Designing a minibinder for a Helicobacter pylori tetratricopeptide repeat protein

The target is a tetratricopeptide repeat protein from Helicobacter pylori: AKGVQKDLKKALANFKRGCHLKDGASCVSLGYMYEAGMNVRQNEEEALNLYKKGCSLKEGSGCYNVAVMYYTGKGAPKDLDKATSYYKKGCALGFSGSCKILEVVGKKSDNLQDDAQNDTQDDTQ

The starting minibinder is: MSEAIKEMEKLKKEIYEDAKEPIESIDNKEEVKNKIEEYIDEYAEAIVEAIKINPLSDKDIIFLIKQRHDLTNQLMFMFRVKNQ

In silico complex, binder last:
């Protein structure tokens, strides 16, 4: 057997089933198949949704993928605050790649007039 | 495209090729996952270093983040297909 490329149809079916059964890693793998157009029509919005599902199922690589898609504007409008939040989630779930990049992507370097306003209040009464 | 970006593209390809054999040959699932994370971390550290040494544009940084994203997913997908 030639390894991974031989069974893309089988892999698609297996990952769909696994994701339906709430296996987060399967959701992330299915998301990647949509992002890359592997045996499915490429769909970045669907990929993002599947990565979010993987993240919610505690698959740290899913959180990392969500972060990258928000950072780069793939599948959703670019949103650096969401990207940073999801990098932190991936790091906390033990996906070390999210931890190492967080220092770089978490800094906002292009704010023209940003001052230390500490905009951490996200709800108000 | 800057020299740093071209070097990073080459490094990504080298890491991908180097990782194939361990991913295919190691039977212990946790050991393979740790090995994949080592490869991904190697590339992440190279990105951090490139950004610190070179005043890269936002577009260059986004490109490198996409390269690491692609590498990470390629390696994890290989692992998951083998183990499914």
């Amino acid at each position: 057997a030639k390894g991974v490329q031989k069974d893309l149809k089988k892999a698609l079916a297996n990952f769909k089933r696994g994701c339906h059964l709430k296996d987060g890693a399967s959701c992330v793998s299915l998301g990647y198949m949509y992002e890359a157009g592997m045996n499915v029509r490429q769909n970045e919005e669907e990929a993002l949704n599947l990565y979010k599902k993987g993240c919610s199922l505690k698959e740290g690589s899913g959180c990392y993928n969500v972060a990258v898609m928000y950072y780069t504007g793939k599948g959703a409008p670019k949103d650096l605050d969401k990207a940073t939040s999801y990098y932190k989630k991936g790091c906390a779930l033990g996906f070390s790649g999210s931890c190492k990049i967080l220092e770089v992507v978490g800094k906002k370097s292009d704010n023209l007039q940003d001052d230390a306003q500490n905009d951490t209040q996200d709800d108000t009464q | 495209m800057s020299e740093a970006i071209k070097e990073m593209e080459k490094l990504k390809k080298e890491i991908y090729e180097d990782a194939k054999e361990p991913i295919e040959s190691i039977d212990n699932k946790e050991e393979v996952k740790n090995k994949i994370e080592e490869y991904i971390d190697e590339y992440a550290e190279a990105i951090v270093e490139a950004i610190k040494i070179n005043p890269l544009s936002d577009k260059d940084i986004i490109f490198l983040i996409k390269q690491r994203h692609d590498l990470t997913n390629q390696l994890m997908f290989m692992f998951r297909v083998k183990n499914q």

All structures and binding changes here come from computation, not experiment.

What do I62R, I65R, M78I and R80M do to the starting binder? Its Ile62 rests on target Tyr71 and Thr72, its Ile65 on Val68 and Tyr71, and its Arg80 pairs with target Glu59, while its Met78 has no regular partner. The predicted effect is negative. No reliable arrangement of the complex emerges, so the cause is uncertain, but charged arginines may suit this largely nonpolar patch poorly.

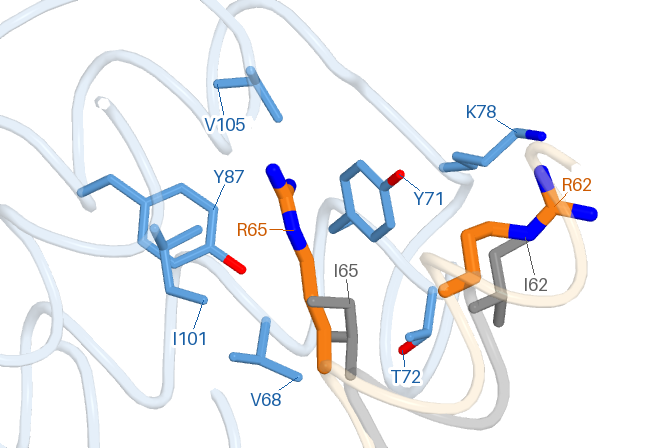
I65R and I62R near target Val68, Tyr71 and Thr72, with old side chains gray, new ones orange and target residues blue. Dashes in these pictures mark polar contacts in a single prediction; the text counts only contacts that most of the models share.

How do E45R and N73K fare? Binder Glu45 forms a salt bridge with target Lys100, and binder Asn73 hydrogen-bonds to target Asn65 beside Tyr32. A large loss is predicted, leaving the starting design as the running best. The new contacts cannot be placed reliably, though arginine could repel the lysine that glutamate attracted.

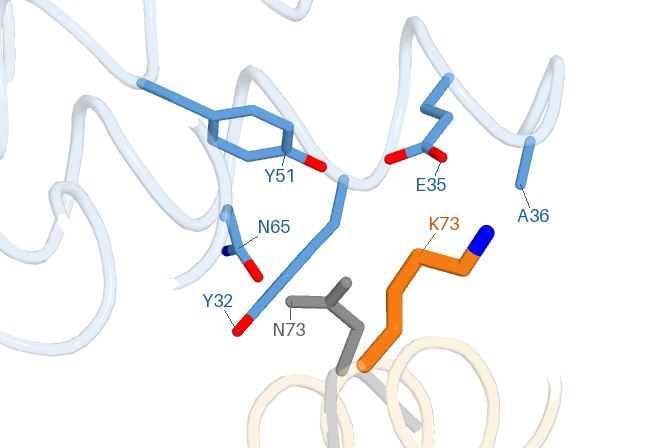
N73K near target Tyr32, Glu35 and Asn65.

What about A44Y and R68E? Binder Ala44 grazes target Lys100 and Ile101, while binder Arg68 hydrogen-bonds to target Tyr64 and the Gly97 backbone. The pair is predicted to boost binding greatly and becomes part of the running best. The new tyrosine lies against target Tyr64, Phe95, Gly97 and Ile101, the glutamate keeps the Tyr64 bond, and binder Lys52 gains a salt bridge to target Glu103. Fuller packing, less positive charge near target Lys100, or both may be responsible.

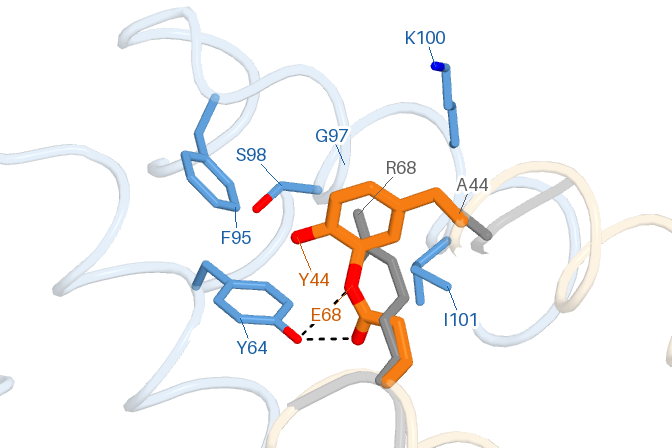
A44Y and R68E near target Tyr64, Phe95 and Ile101.

Where do K52W, I62R, K66A and E68K lead? Binder Lys52 meets target Glu103 and Val104, binder Ile62 and Lys66 touch target Thr72, and binder Glu68 bonds to target Tyr64. This design is predicted to be strongly deleterious. The tryptophan finds no lasting partner, and the arginine sits near target Lys78, although the new lysine still bonds to Tyr64. A lost salt bridge and added repulsion are plausible causes.

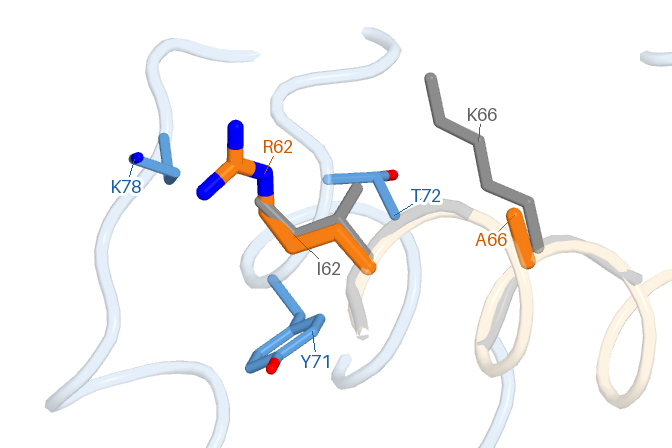
I62R and K66A near target Tyr71, Thr72 and Lys78.

What follows from D41N, Y44H, E68D and F77E? Binder Asp41 and Glu68 bond to target Ser96 and Tyr64 respectively, binder Tyr44 covers the patch around target Phe95, and binder Phe77 nestles among target Leu8, Phe15, Tyr32, Met33 and Met38. The substitutions are predicted to diminish binding. Both hydrogen bonds survive, but the histidine loses target Tyr64 and Ile101, and the new glutamate keeps only Tyr32. A carboxylate is probably a poor match for that greasy pocket.

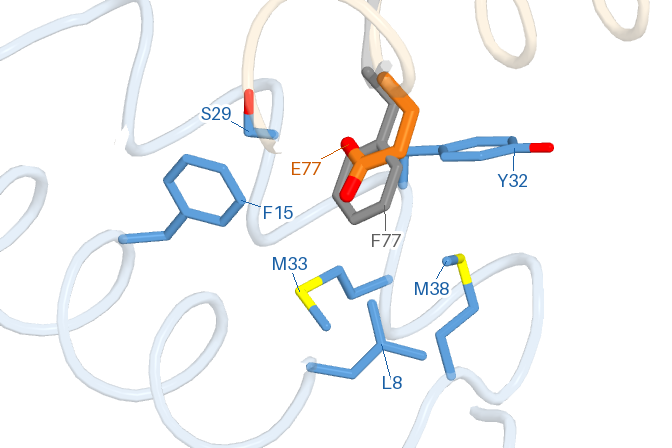
F77E near target Phe15, Tyr32 and Met38.

How does the binder respond to Y44T, I62T, K66A and H69A? Its Tyr44 lies by target Phe95, its Ile62 and Lys66 meet target Thr72, and its His69 hydrogen-bonds to target Glu35 and Asn65. A large predicted gain makes this the running best, with R68E retained. Binder Thr44 contacts target Lys100 and Ile101, binder Thr62 adds a hydrogen bond to target Lys78, and binder Ala66 only brushes Thr72. Binder Ala69 fits against target Tyr64 and Val68, while binder Met76 now reaches target Ser61 and Phe95. Smaller side chains may let the helices settle closer, though no single substitution can be credited.

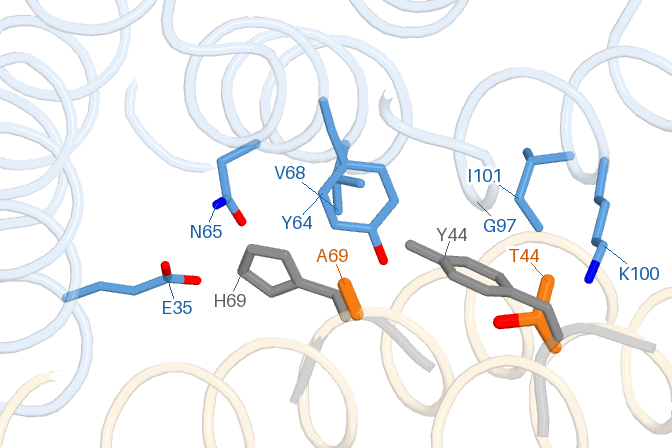
H69A and Y44T near target Tyr64, Val68, Lys100 and Ile101.

What happens with T72F and N73F? Binder Thr72 sits against target Tyr64 and Phe95, and binder Asn73 bonds to target Asn65. The pair is predicted to destabilize the complex substantially. The rings add contacts with target Ser61 and Met38, but the Asn65 bond disappears and binder Lys52 leaves target Glu103 and Val104. Extra bulk at the center may shift the binder enough to disturb its edge.

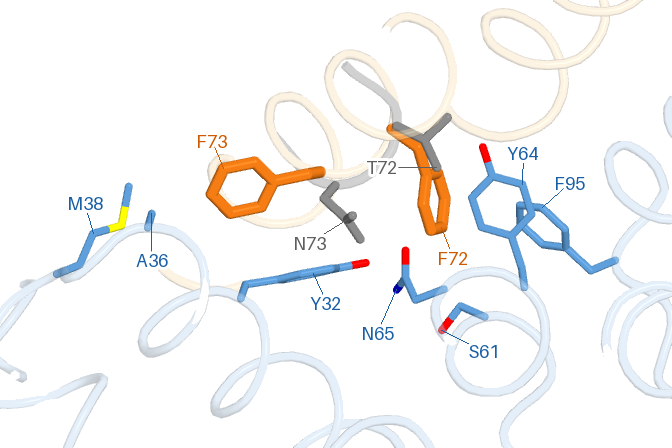
T72F and N73F near target Tyr32, Tyr64, Asn65 and Phe95.

And E45L, I61M, F77Y and V81A? Binder Glu45 pairs with target Lys100, binder Ile61 skims target Tyr71, and binder Phe77 and Val81 both contact target Phe15. The result is a predicted loss. The methionine meets Tyr71 more fully, but the leucine gives up the salt bridge, the tyrosine misses target Leu8, and the alanine hardly reaches Phe15. These losses probably outweigh the added packing.

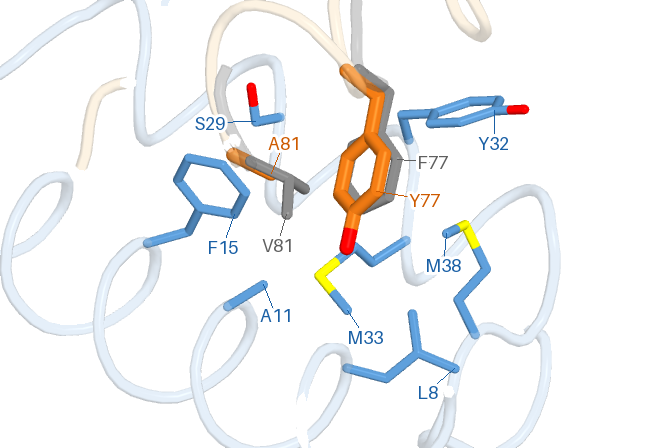
F77Y and V81A near target Leu8, Ala11 and Phe15.

What comes of I61L and Q74Y? Binder Ile61 and Gln74 lightly touch target Tyr71 and Tyr32 respectively. The design is predicted to be neutral and is not carried forward. The leucine rests on target Tyr71 and Lys108 while binder Thr62 loses its Tyr71 contact, and the new tyrosine remains marginal. The contacts gained and lost may simply cancel.

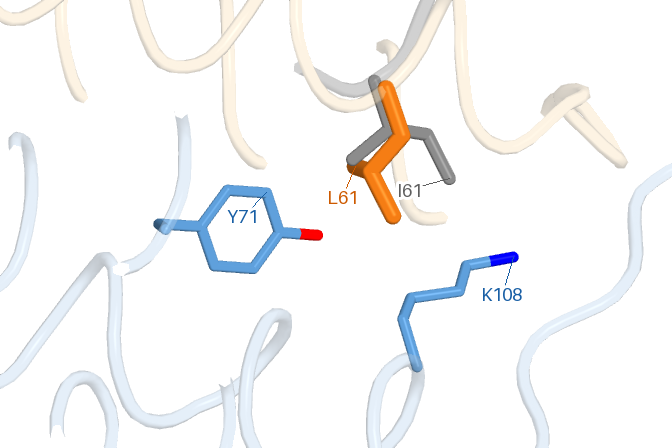
I61L near target Tyr71 and Lys108.

How do E3K and E49D compare with the running best? Neither Glu3 nor Glu49 of the binder consistently touches the target. The predicted effect is negligible, and neither substitution is kept. Their replacements also stay clear, which probably explains why even a charge reversal passes unnoticed.

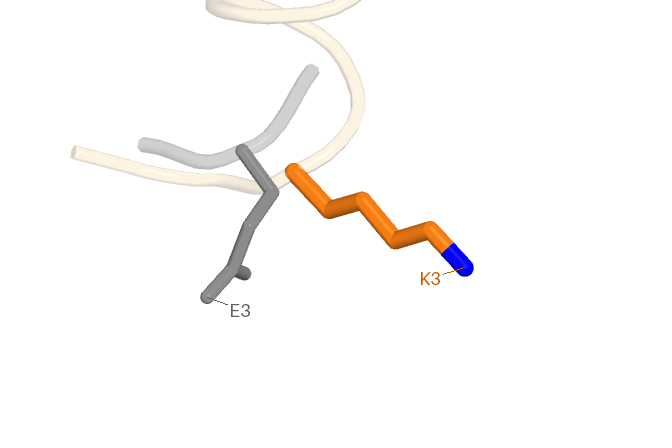
E3K, with no target residue close enough to draw.

What do V48K, A66N, T72M and N73Y bring? Binder Val48 leans on target Lys100 and Ile101, and binder Ala66 grazes target Thr72. The binder's own Thr72 and Asn73 meet target Tyr64 and Asn65 respectively. The predicted effect is strongly negative. The new lysine pairs with target Glu103 as binder Lys52 loses that bridge, and the asparagine reaches target Thr72. The methionine and tyrosine retain their predecessors' partners, so contacts explain little, although central crowding is again possible.

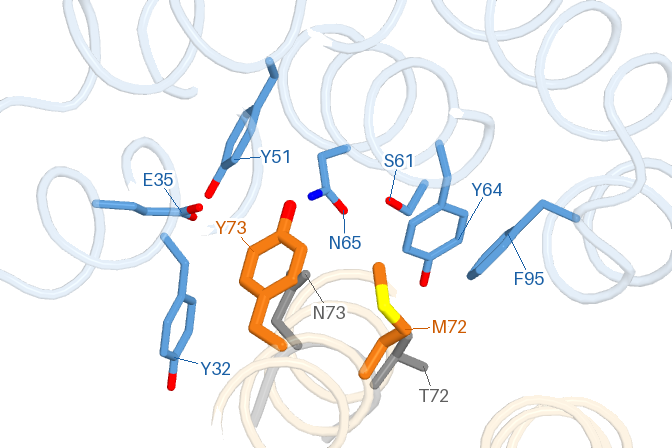
N73Y and T72M near target Tyr32, Tyr64, Asn65 and Phe95.

What if the substitutions are I65V, A66R, E68K and Q84G? Binder Ile65 contacts target Tyr71 and Ile101, binder Ala66 brushes target Thr72, binder Glu68 bonds to target Tyr64, and binder Gln84 touches target Ala11. The set is predicted to be deleterious. The arginine pairs with target Glu35 but approaches Lys74, the valine trades target Ile101 for Val68, and the glycine loses contact. The lysine keeps the Tyr64 bond, yet binder Asp41 loses its salt bridge to target Lys100. Added positive charge near target lysines may contribute.

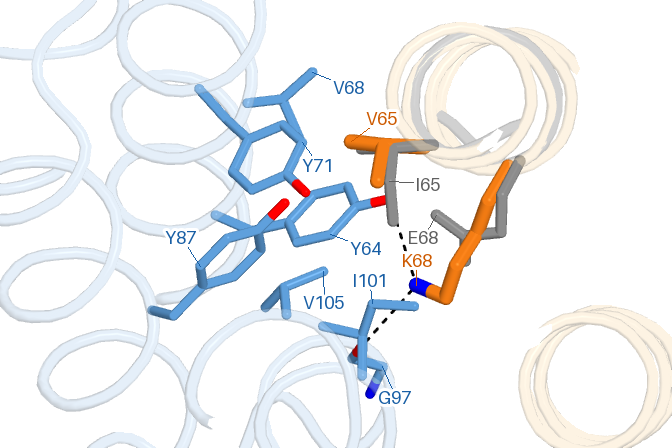
I65V and E68K near target Tyr64, Tyr71 and Ile101.

How do A69G, M76L, F77R and R80H turn out? Binder Ala69 touches target Tyr64 and Val68, binder Met76 meets target Ser61 and Phe95, binder Phe77 fills its pocket, and binder Arg80 bonds to target Glu59 and Ser61. Together they are predicted to diminish binding sharply. The glycine hardly makes contact, the leucine trades target Ser61 for Tyr32, the arginine misses target Leu8, Phe15 and Met33, and the histidine makes neither polar bond. Both lost packing and lost charge pairing probably matter.

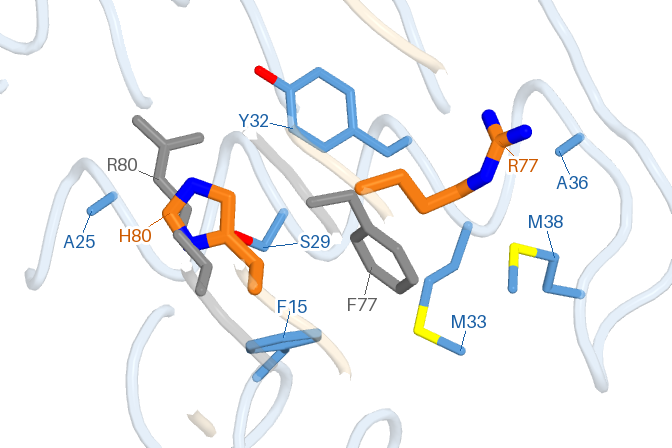
F77R and R80H near target Phe15, Tyr32 and Met38.

What is the effect of K29R and I47V? Binder Lys29 and Ile47 have no persistent target partners. These substitutions are predicted to be neutral, so the running best stands. Neither replacement engages the target, and although binder Gln84 slips off target Ala11, that terminal contact seems to matter little.

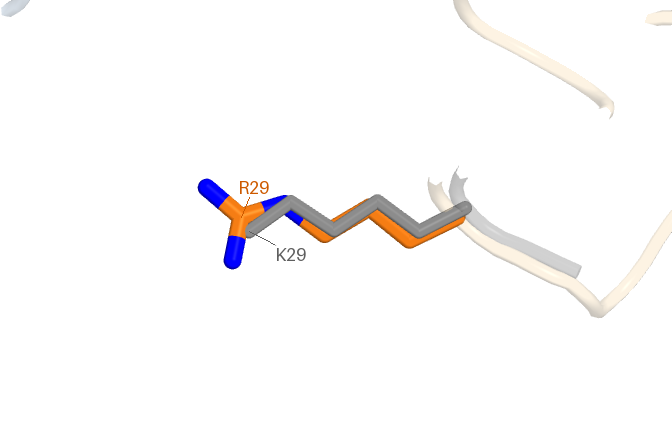
K29R, with no target residue near enough to show.

Where do D41W, A69I, R80Y and V81I leave the complex? Binder Asp41 and Arg80 pair with target Lys100 and Glu59 respectively, binder Ala69 abuts target Tyr64 and Val68, and binder Val81 meets target Ala11 and Phe15. The predicted loss is large. All the replacements touch the target, with binder Ile69 also reaching Asn65, but both salt bridges vanish, as does that of binder Lys52. Nonpolar bulk apparently cannot compensate for these charge pairs.

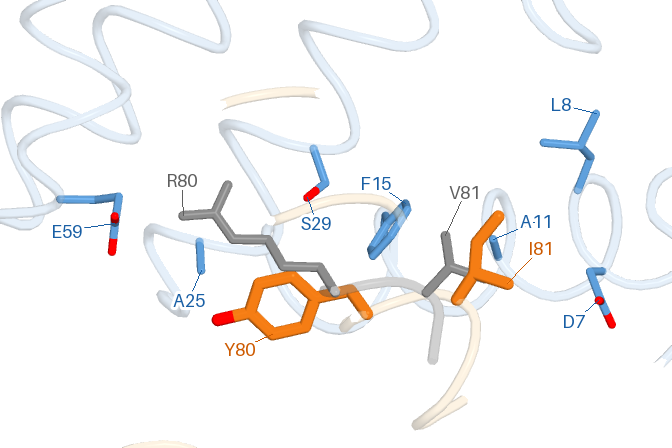
R80Y and V81I near target Ala11, Phe15 and Glu59.

What about E68Y, Q74H, F77Q and R80T? Binder Glu68 bonds to target Tyr64, binder Gln74 skims target Tyr32, and binder Phe77 and Arg80 lie against target Phe15, the arginine also pairing with Glu59. The design is predicted to destabilize the complex greatly. The tyrosine touches Tyr64 without a hydrogen bond, the histidine stays peripheral, the glutamine keeps only target Met38, and the threonine keeps only Phe15. An underfilled pocket and missing polar bonds are likely reasons.

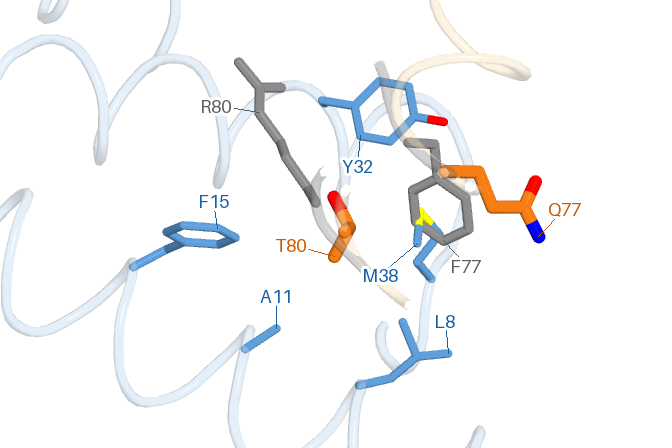
F77Q and R80T near target Phe15, Tyr32 and Met38, with the old binder laid onto the new pose.

How do I61W, I65M, A69I and F77N fare? Binder Ile61 grazes target Tyr71, binder Ile65 rests on it, binder Ala69 meets target Tyr64 and Val68, and binder Phe77 occupies the nonpolar pocket. They are predicted to be highly deleterious. The modelled placement is too uncertain to assign contacts, but losing the ring and enlarging the alanine are plausible causes.

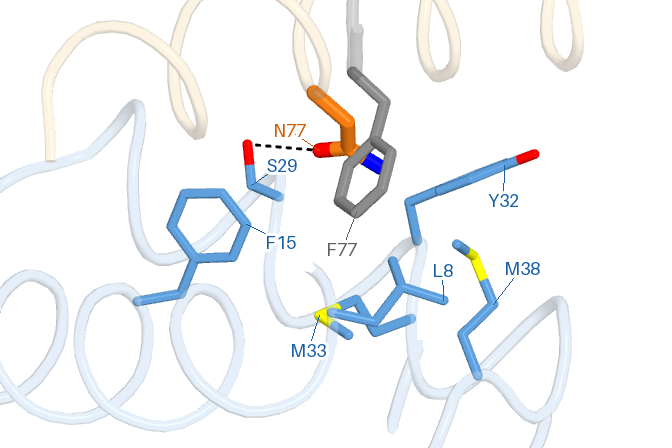
F77N near target Phe15, Tyr32 and Met33.

What results from I51T, I61E, I65L and F77V? Binder Ile51 touches target Val104, binder Ile61 and Ile65 sit by target Tyr71, and binder Phe77 spans its pocket. A large loss is predicted. The glutamate hydrogen-bonds to Tyr71 and the leucine preserves the old contacts, but the threonine scarcely reaches Val104 and the valine meets only target Ser29 and Tyr32. Binder Lys52 also loses its salt bridge. The interface has probably loosened at both ends.

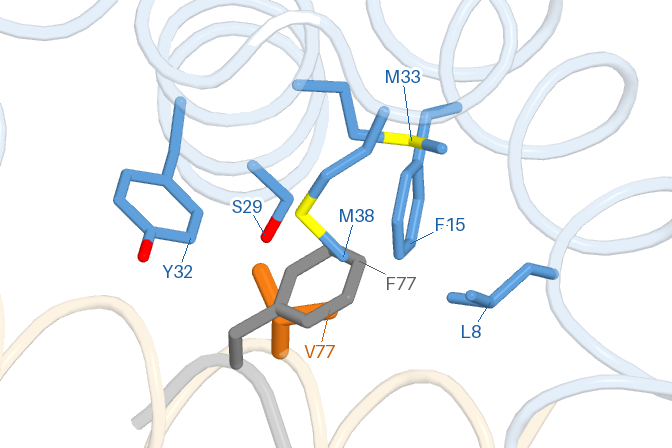
F77V near target Phe15, Ser29 and Tyr32.

The best design overall, with a large predicted gain over the start, carries A44T, I62T, K66A, R68E and H69A: MSEAIKEMEKLKKEIYEDAKEPIESIDNKEEVKNKIEEYIDEYTEAIVEAIKINPLSDKDITFLIAQEADLTNQLMFMFRVKNQ

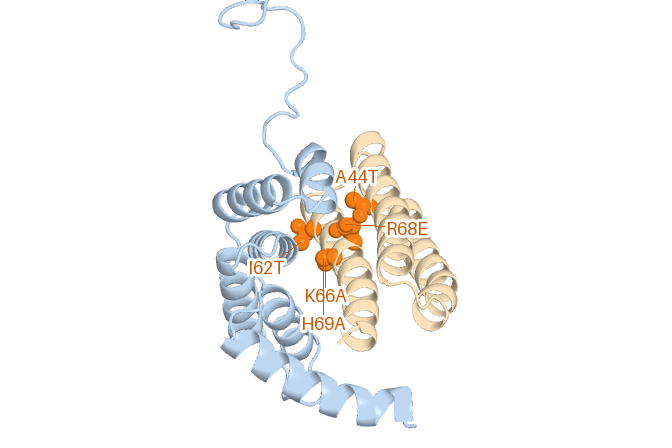
The final complex, with the target pale blue, the binder pale orange and side chains that differ from the start as orange spheres.

The predictions favor a binder that engages this target through its second and third helices, though the preference at each position is inferred from grouped substitutions. They favor phenylalanine at binder position 77, in the pocket of target Leu8, Phe15, Tyr32, Met33 and Met38, supported by nonpolar binder residues Val48, Ile51, Ile65, Met76 and Val81. At the center they favor compact side chains, namely binder Thr44, Ala69 and Thr72, alongside hydrogen bonds from binder Thr62, Glu68 and Asn73 to target Lys78, Tyr64 and Asn65 respectively. Around these they favor complementary charges: binder Asp41 and Glu45 for target Lys100, binder Lys52 for target Glu103, and binder Arg80 for target Glu59. Designs predicted to bind best keep that phenylalanine and those salt bridges, and they avoid bulk at binder positions 69, 72 and 73 and positive charge at 62 and 68.